The binder in this run came to cover a mixed surface of strands and loops, close to the N-terminus of a DUF1801 domain-containing protein from Nocardioides. Aromatic side chains lie there among charged and small polar ones.

Target sequence: MARKFADVESYLASFPDDVRAVLEAVRRAVLRAVPDAEETIAYDMPTYRLDGTALVHFAGWTTFVSLYPMPVFEGALETELAAYRATRGTGRFPLDRPIPYDLIEQVVRAMAAARS

Starting nanobody (VHH), numbered sequentially rather than by an antibody scheme: QVQLQESGGGLVQPGGSLRLSCAASGFTLDDFRLRWYRQAPGEEREFVAFIIVFADSTNYADSVKGRFTISRDNGKNTLYLQMNSLKPEDTAVYFCVATDIDNDDSWGQGTQVTVSS

Modelled complex:
């Protein structure tokens, strides 16, 4: 049966310590980009909403962290994201190498700016 | 009411292929996180694959990666699992699952896949 989580804190607590630390850092990066976002759980994933609509989700997996959606950007940002693009709309960040928290923050900030 | 109905299971020899279908009614696939799970006799349900339609994202359990492909047909409101290079350890009841924005799951009734050596 799929596990259900009341909030992001309980979601993060369900992971082993090392993965949890990474996910906590991803959470912090998202909130730095969008400090006014409502943090919740949707589709069984940590979810960040602006003005009542979902902006971004992330999820922890056995070997990577994913970010949904990750739209296609232009210029230098997309050049940096290319290594992490799993599908057109998905960011995938392997756990066996450093997670680019600053890049994640830039992506989320760019997504939020495009909403206006 | 969200309803899911699996079909396409059956008996197949090792190395064979099957295509499972999951017909959805009461919702559109775009509104859900969609998954396939399986359960062998005496075991817990095991994740097989997921698709998140709004992110164009798919992922697979390591045990099926490269052999199974999850896909959808929005015109038929149907989720698919193409299973190739089947092995006896793939023998299980296969379930499709839809999770909505409120984190509510809808499960299908399951379809039996038997891979006999």

All structures and binding outcomes were estimated by computation, and none was measured. The starting nanobody, which had no reliable pose on the target, served as the first running best.

The mutant carrying F54L in CDR2 and D105T in CDR3 was predicted to lower affinity. It trimmed an aromatic ring to a leucine and removed a negative charge, but neither parent nor mutant docked convincingly, so no contact could explain the result.

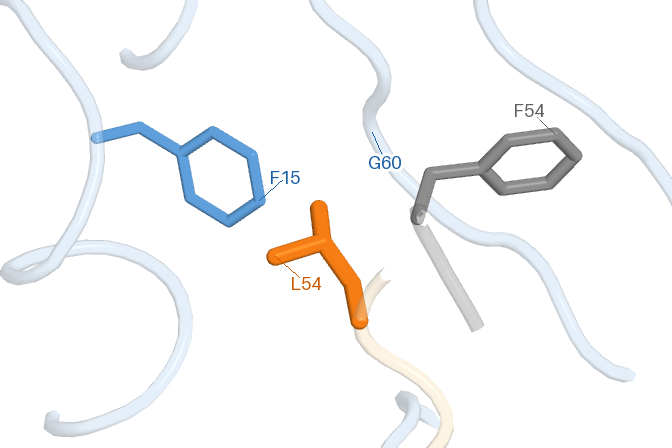
F54L near target F15 and G60, with the old binder laid onto the new pose, the old side chain gray, the new one orange and target residues blue. Each close-up shows one of several predicted models, with close polar atoms joined by dashes; the text counts only contacts that most of the models share.

With D31Y in CDR1 and F50L in CDR2, the binder was modelled as holding the target more loosely. One loop gained a ring and the other lost one, and the pose remained too uncertain to interpret.

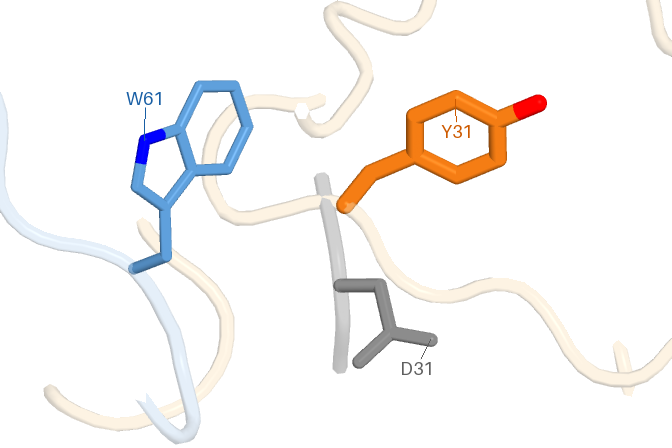
D31Y near target W61, with the old binder laid onto the new pose.

With N59H in CDR2 and D105W in CDR3 in place, predicted binding was weaker than for the running best. These bulkier side chains yielded no dependable pose either, so the starting sequence stayed.

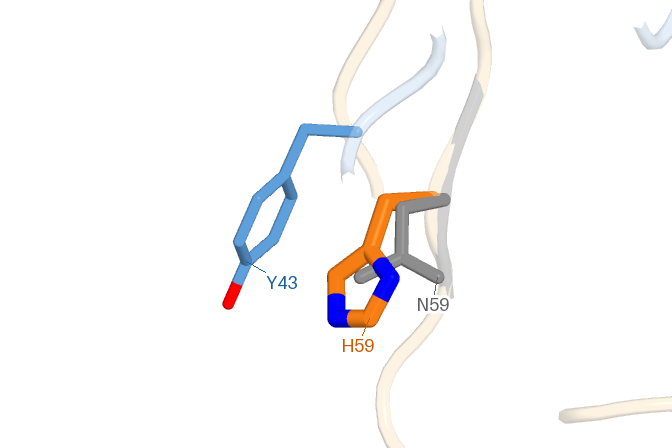
N59H near target Y43, with the old binder laid onto the new pose.

When F32A in CDR1 was paired with D100N in CDR3, computed binding went up. A pose now emerged, in which both new residues only grazed target Y43. Shedding a ring or a charge may have helped the loops settle, but such faint contacts could not say which mattered. This mutant became the running best.

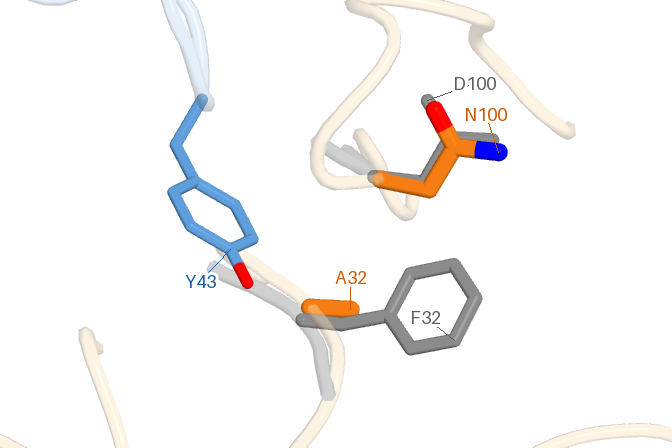
D100N and F32A beside target Y43.

Following S57D in CDR2 and I101L in CDR3, the target was expected to be bound far better. Binder S57 had packed against target Y68 and hydrogen-bonded to it. The aspartate did the same, while also packing on target T90 and forming a salt bridge with R92, a natural partner for a carboxylate. L101 kept the isoleucine's contact with target Y43 and added a backbone hydrogen bond to R49.

Elsewhere, binder F54 settled onto target Y68 and P69, and binder D105 onto target K4, although binder N103 lost a hydrogen bond to the backbone of target I41. The salt bridge was an attractive explanation, but the mutations were not tested apart. Both were carried forward.

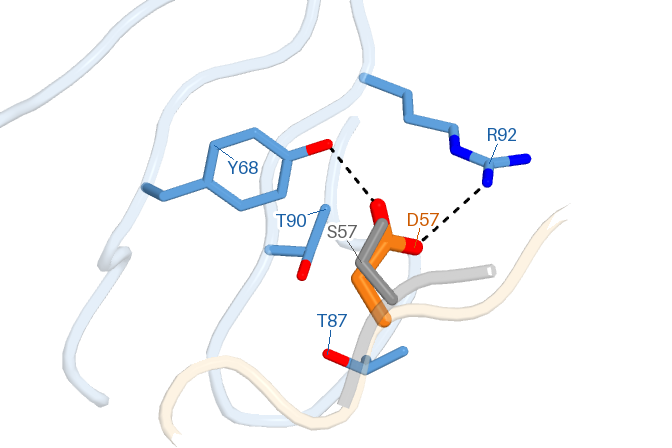
S57D with target Y68, T87, T90 and R92.

L101P, in CDR3, weakened predicted affinity. Proline preserved both the packing on target Y43 and the backbone bond to R49. The losses lay elsewhere, as binder F54 left target Y68 and P69 and binder N103 left target A42. Proline's constrained backbone may have altered how the binder sat, and leucine was retained.

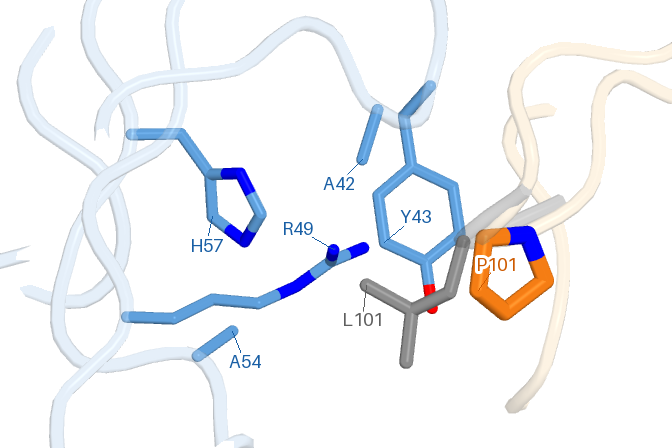
L101P with target A42, Y43, R49, A54 and H57.

The combination of R35K in CDR1 and D105Y in CDR3 was predicted to lower affinity sharply. Lysine maintained the arginine's salt bridge with target D44. Tyrosine spread over target A2, K4 and D44 but gave up the aspartate's salt bridge with K4, and binder F54 slipped off target P69. Broader packing may have been a poor exchange for a charge pair, though the lysine could also have been responsible.

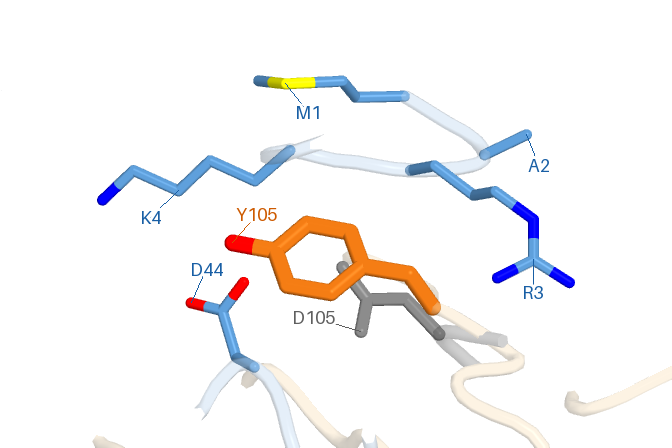
D105Y with target M1, A2, R3, K4 and D44.

With N103L in CDR3, the binder was modelled as gripping the target much more loosely. The asparagine had packed on target I41 and A42 and hydrogen-bonded to K4 and the backbone of D44, while its own backbone also bonded to K4. With leucine, no trustworthy pose remained. The two side chains are similar in size, so the amide's ability to hydrogen-bond was probably what this site required.

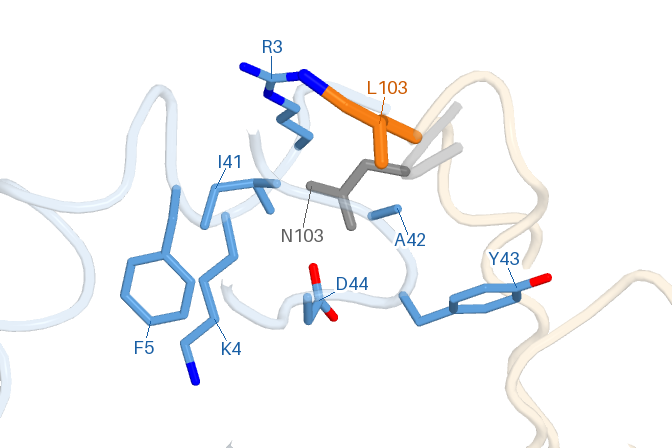
N103L with target R3, K4, F5, I41, A42, Y43 and D44.

With R33S in place in CDR1, predicted binding was far stronger than for the running best. Serine, like arginine, packed on target Y43 and hydrogen-bonded to its backbone, so the difference lay with the neighbours. Binder R35 gained its own bond to that backbone and packed on target D44, and framework F47 reached target W61. Meanwhile, binder I52 left target M45 and binder F54 left target H57. A small side chain probably did the same job while leaving room for a closer fit. This mutant became the running best.

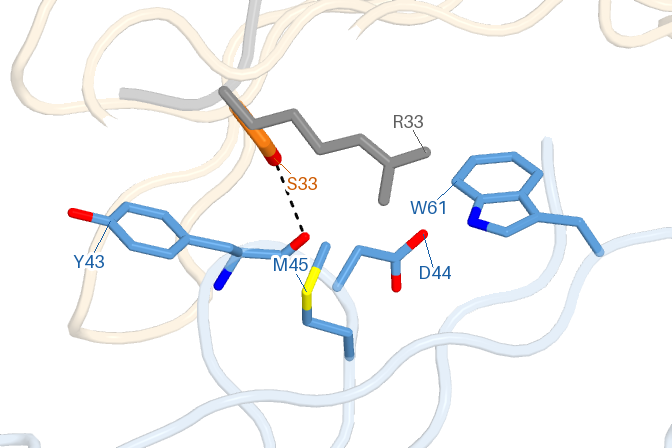
R33S with target Y43, D44, M45 and W61.

On making I52V in CDR2, computed binding dropped steeply. Isoleucine had touched both target Y43 and Y68, whereas valine, one carbon smaller, reached only Y68. Binder R35 also lost its bond to the Y43 backbone, and binder F50 and A55 came away from target Y68 and G89, respectively. Framework E44 picked up target M1, evidently to little benefit. Spanning the two tyrosines seemed to help seat the surrounding residues.

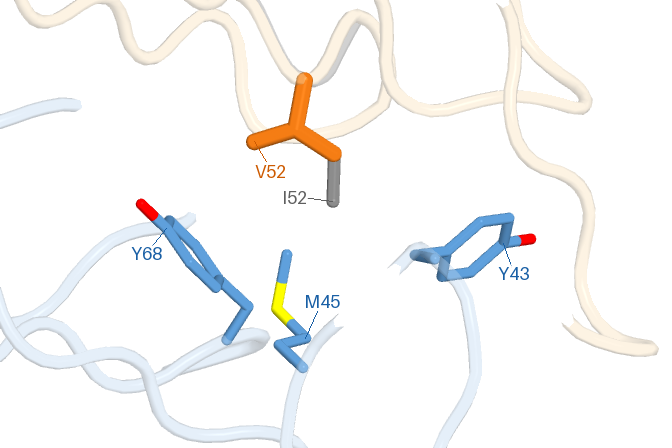
I52V with target Y43, M45 and Y68.

Following R35F in CDR1 and D56G in CDR2, the target was expected to be bound far worse. Phenylalanine packed on target R3, K4 and D44, but could supply neither the arginine's salt bridge to D44 nor its bond to the Y43 backbone. Binder D56 had rested on target T87, while glycine merely brushed R88. Binder F50 traded target M45 and Y68 for D44, binder I52 gained target M45 and W61, and framework F47 lost W61. Either the missing charge pair or a more flexible CDR2 could have driven this rearrangement.

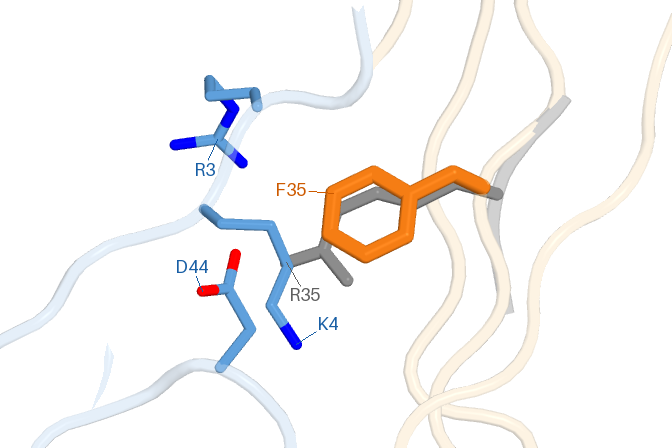
R35F near target R3, K4 and D44, with the old binder laid onto the new pose.

I52F, in CDR2, greatly weakened predicted affinity. The ring kept target Y43 and Y68 and added M45 and H57, and binder V53 also reached Y43. However, binder F50 and F54 both lost Y68, and binder S33 lost its bond to the Y43 backbone. Taken with the valine result, this suggested a space of closely defined size, which valine underfilled and phenylalanine crowded.

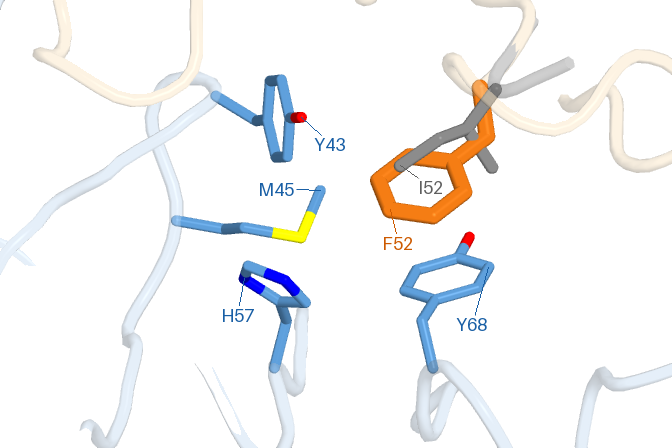
I52F with target Y43, M45, H57 and Y68.

The CDR2 mutant T58A was predicted to lower affinity. Its backbone hydrogen bond to target R92 survived, and binder N59 gained bonds to target Y68 and R92, while binder D56 lost target T87. These contacts did not clearly explain the decline, though the branched threonine may have supported the local backbone shape.

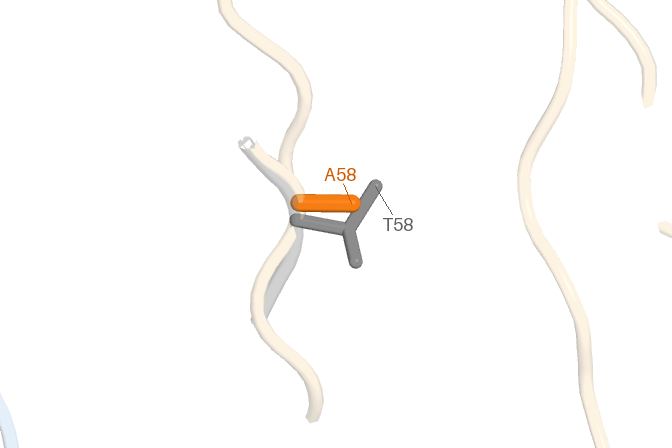
T58A, with no target residue close enough to be drawn.

With S33N in CDR1 and A55G in CDR2, the binder was modelled as holding the target much less tightly. Asparagine kept the serine's interactions with target Y43. Alanine had packed on target Y68 and G89, with its backbone bonded to T87 and T90, but glycine made no lasting contact. Binder R35 lost its bond to the Y43 backbone, and binder F47 and F50 left target W61 and M45, respectively. Binder D31 gained a bond to Y43 and binder I52 moved onto M45 and W61. The local damage pointed to the glycine, although this pair could not establish that.

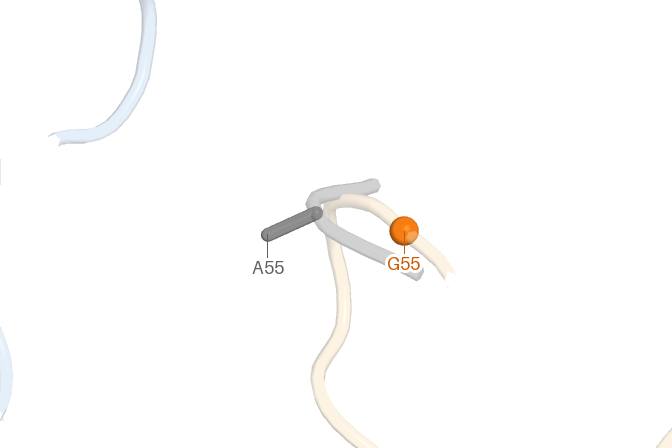
A55G, with the old binder laid onto the new pose and no target residue close enough to be drawn.

With A55W and D57T in place in CDR2, predicted binding was far weaker than for the running best. Tryptophan packed on target Y68 and P69 but lost the alanine's hold on T87, G89 and T90. Threonine kept the interactions with Y68 and touched target W61, yet gave up T90 and the R92 salt bridge. The pose shifted, with binder S33 losing its bond to target Y43, framework Y37 leaving target A2 and binder F54 leaving Y68, while binder N103 found the backbone of target F5. Added bulk, lost charge or both may have displaced the loop.

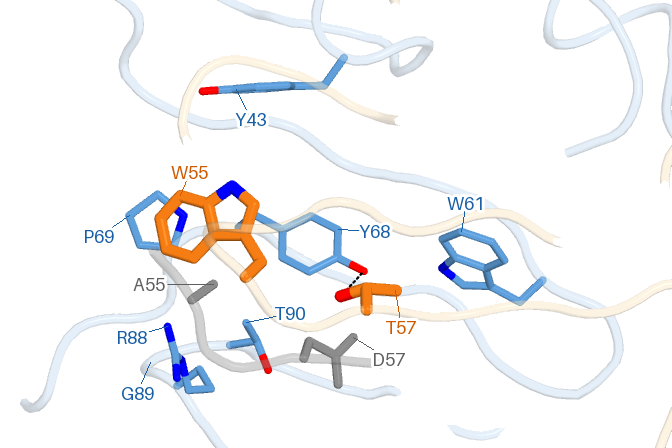
A55W and D57T with target Y43, W61, Y68, P69, R88, G89 and T90.

When A55G was made alone in CDR2, computed binding fell sharply. In place of the alanine's packing and backbone bonds, glycine offered only a glancing contact with target R88. Binder D31 and I52 made the same new contacts as in the S33N pairing, framework F47 again left target W61, and binder R35 lost its Y43 bond and its packing on D44. Glycine was therefore enough to cause a large loss. The alanine methyl probably both filled a small space and steadied the backbone.

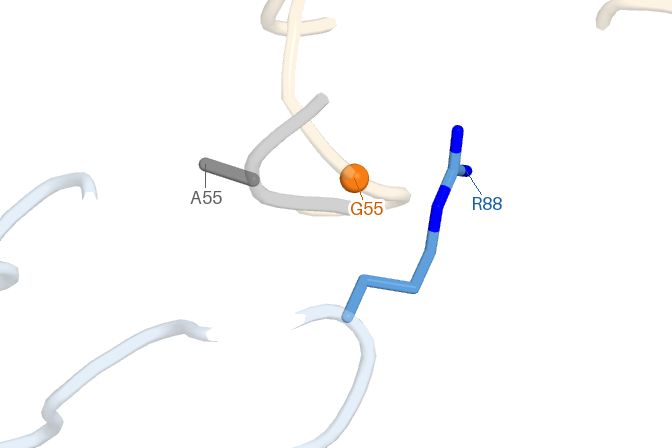
A55G near target R88, with the old binder laid onto the new pose.

The best design overall was the R33S mutant, which also carried F32A, S57D, D100N and I101L. It had a confidently modelled interface and was predicted to bind far better than the start.

Final sequence: QVQLQESGGGLVQPGGSLRLSCAASGFTLDDASLRWYRQAPGEEREFVAFIIVFADDTNYADSVKGRFTISRDNGKNTLYLQMNSLKPEDTAVYFCVATNLDNDDSWGQGTQVTVSS

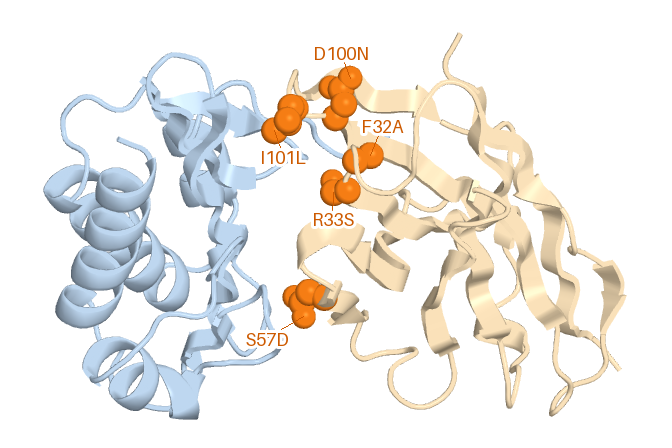
The whole final complex, with the target pale blue, the binder pale orange and the side chains that differ from the start as orange spheres.

Overall, the predictions favored a binder that fitted closely around target Y43 and Y68. Isoleucine at binder position 52 spanned them, supported by aromatic F50 and F54, with leucine at 101 on Y43 and framework F47 on target W61. The target backbone around Y43 and D44 suited polar partners, namely a small serine at 33, arginine at 35 and asparagine at 103. Alanine at 55 fitted against the target's T87–T90 loop, with threonine preferred at nearby 58. Binder R35, D57 and D105 met opposite charges on target D44, R92 and K4, although their individual contributions were never isolated.

The predictions argued against valine or phenylalanine at 52, glycine at 55, proline at 101, leucine at 103 and a return to arginine at 33. Large aromatics at 35, 55 or 105 also fared badly, though only in paired mutations. Extra packing generally did not pay when it came at the cost of existing hydrogen bonds and salt bridges.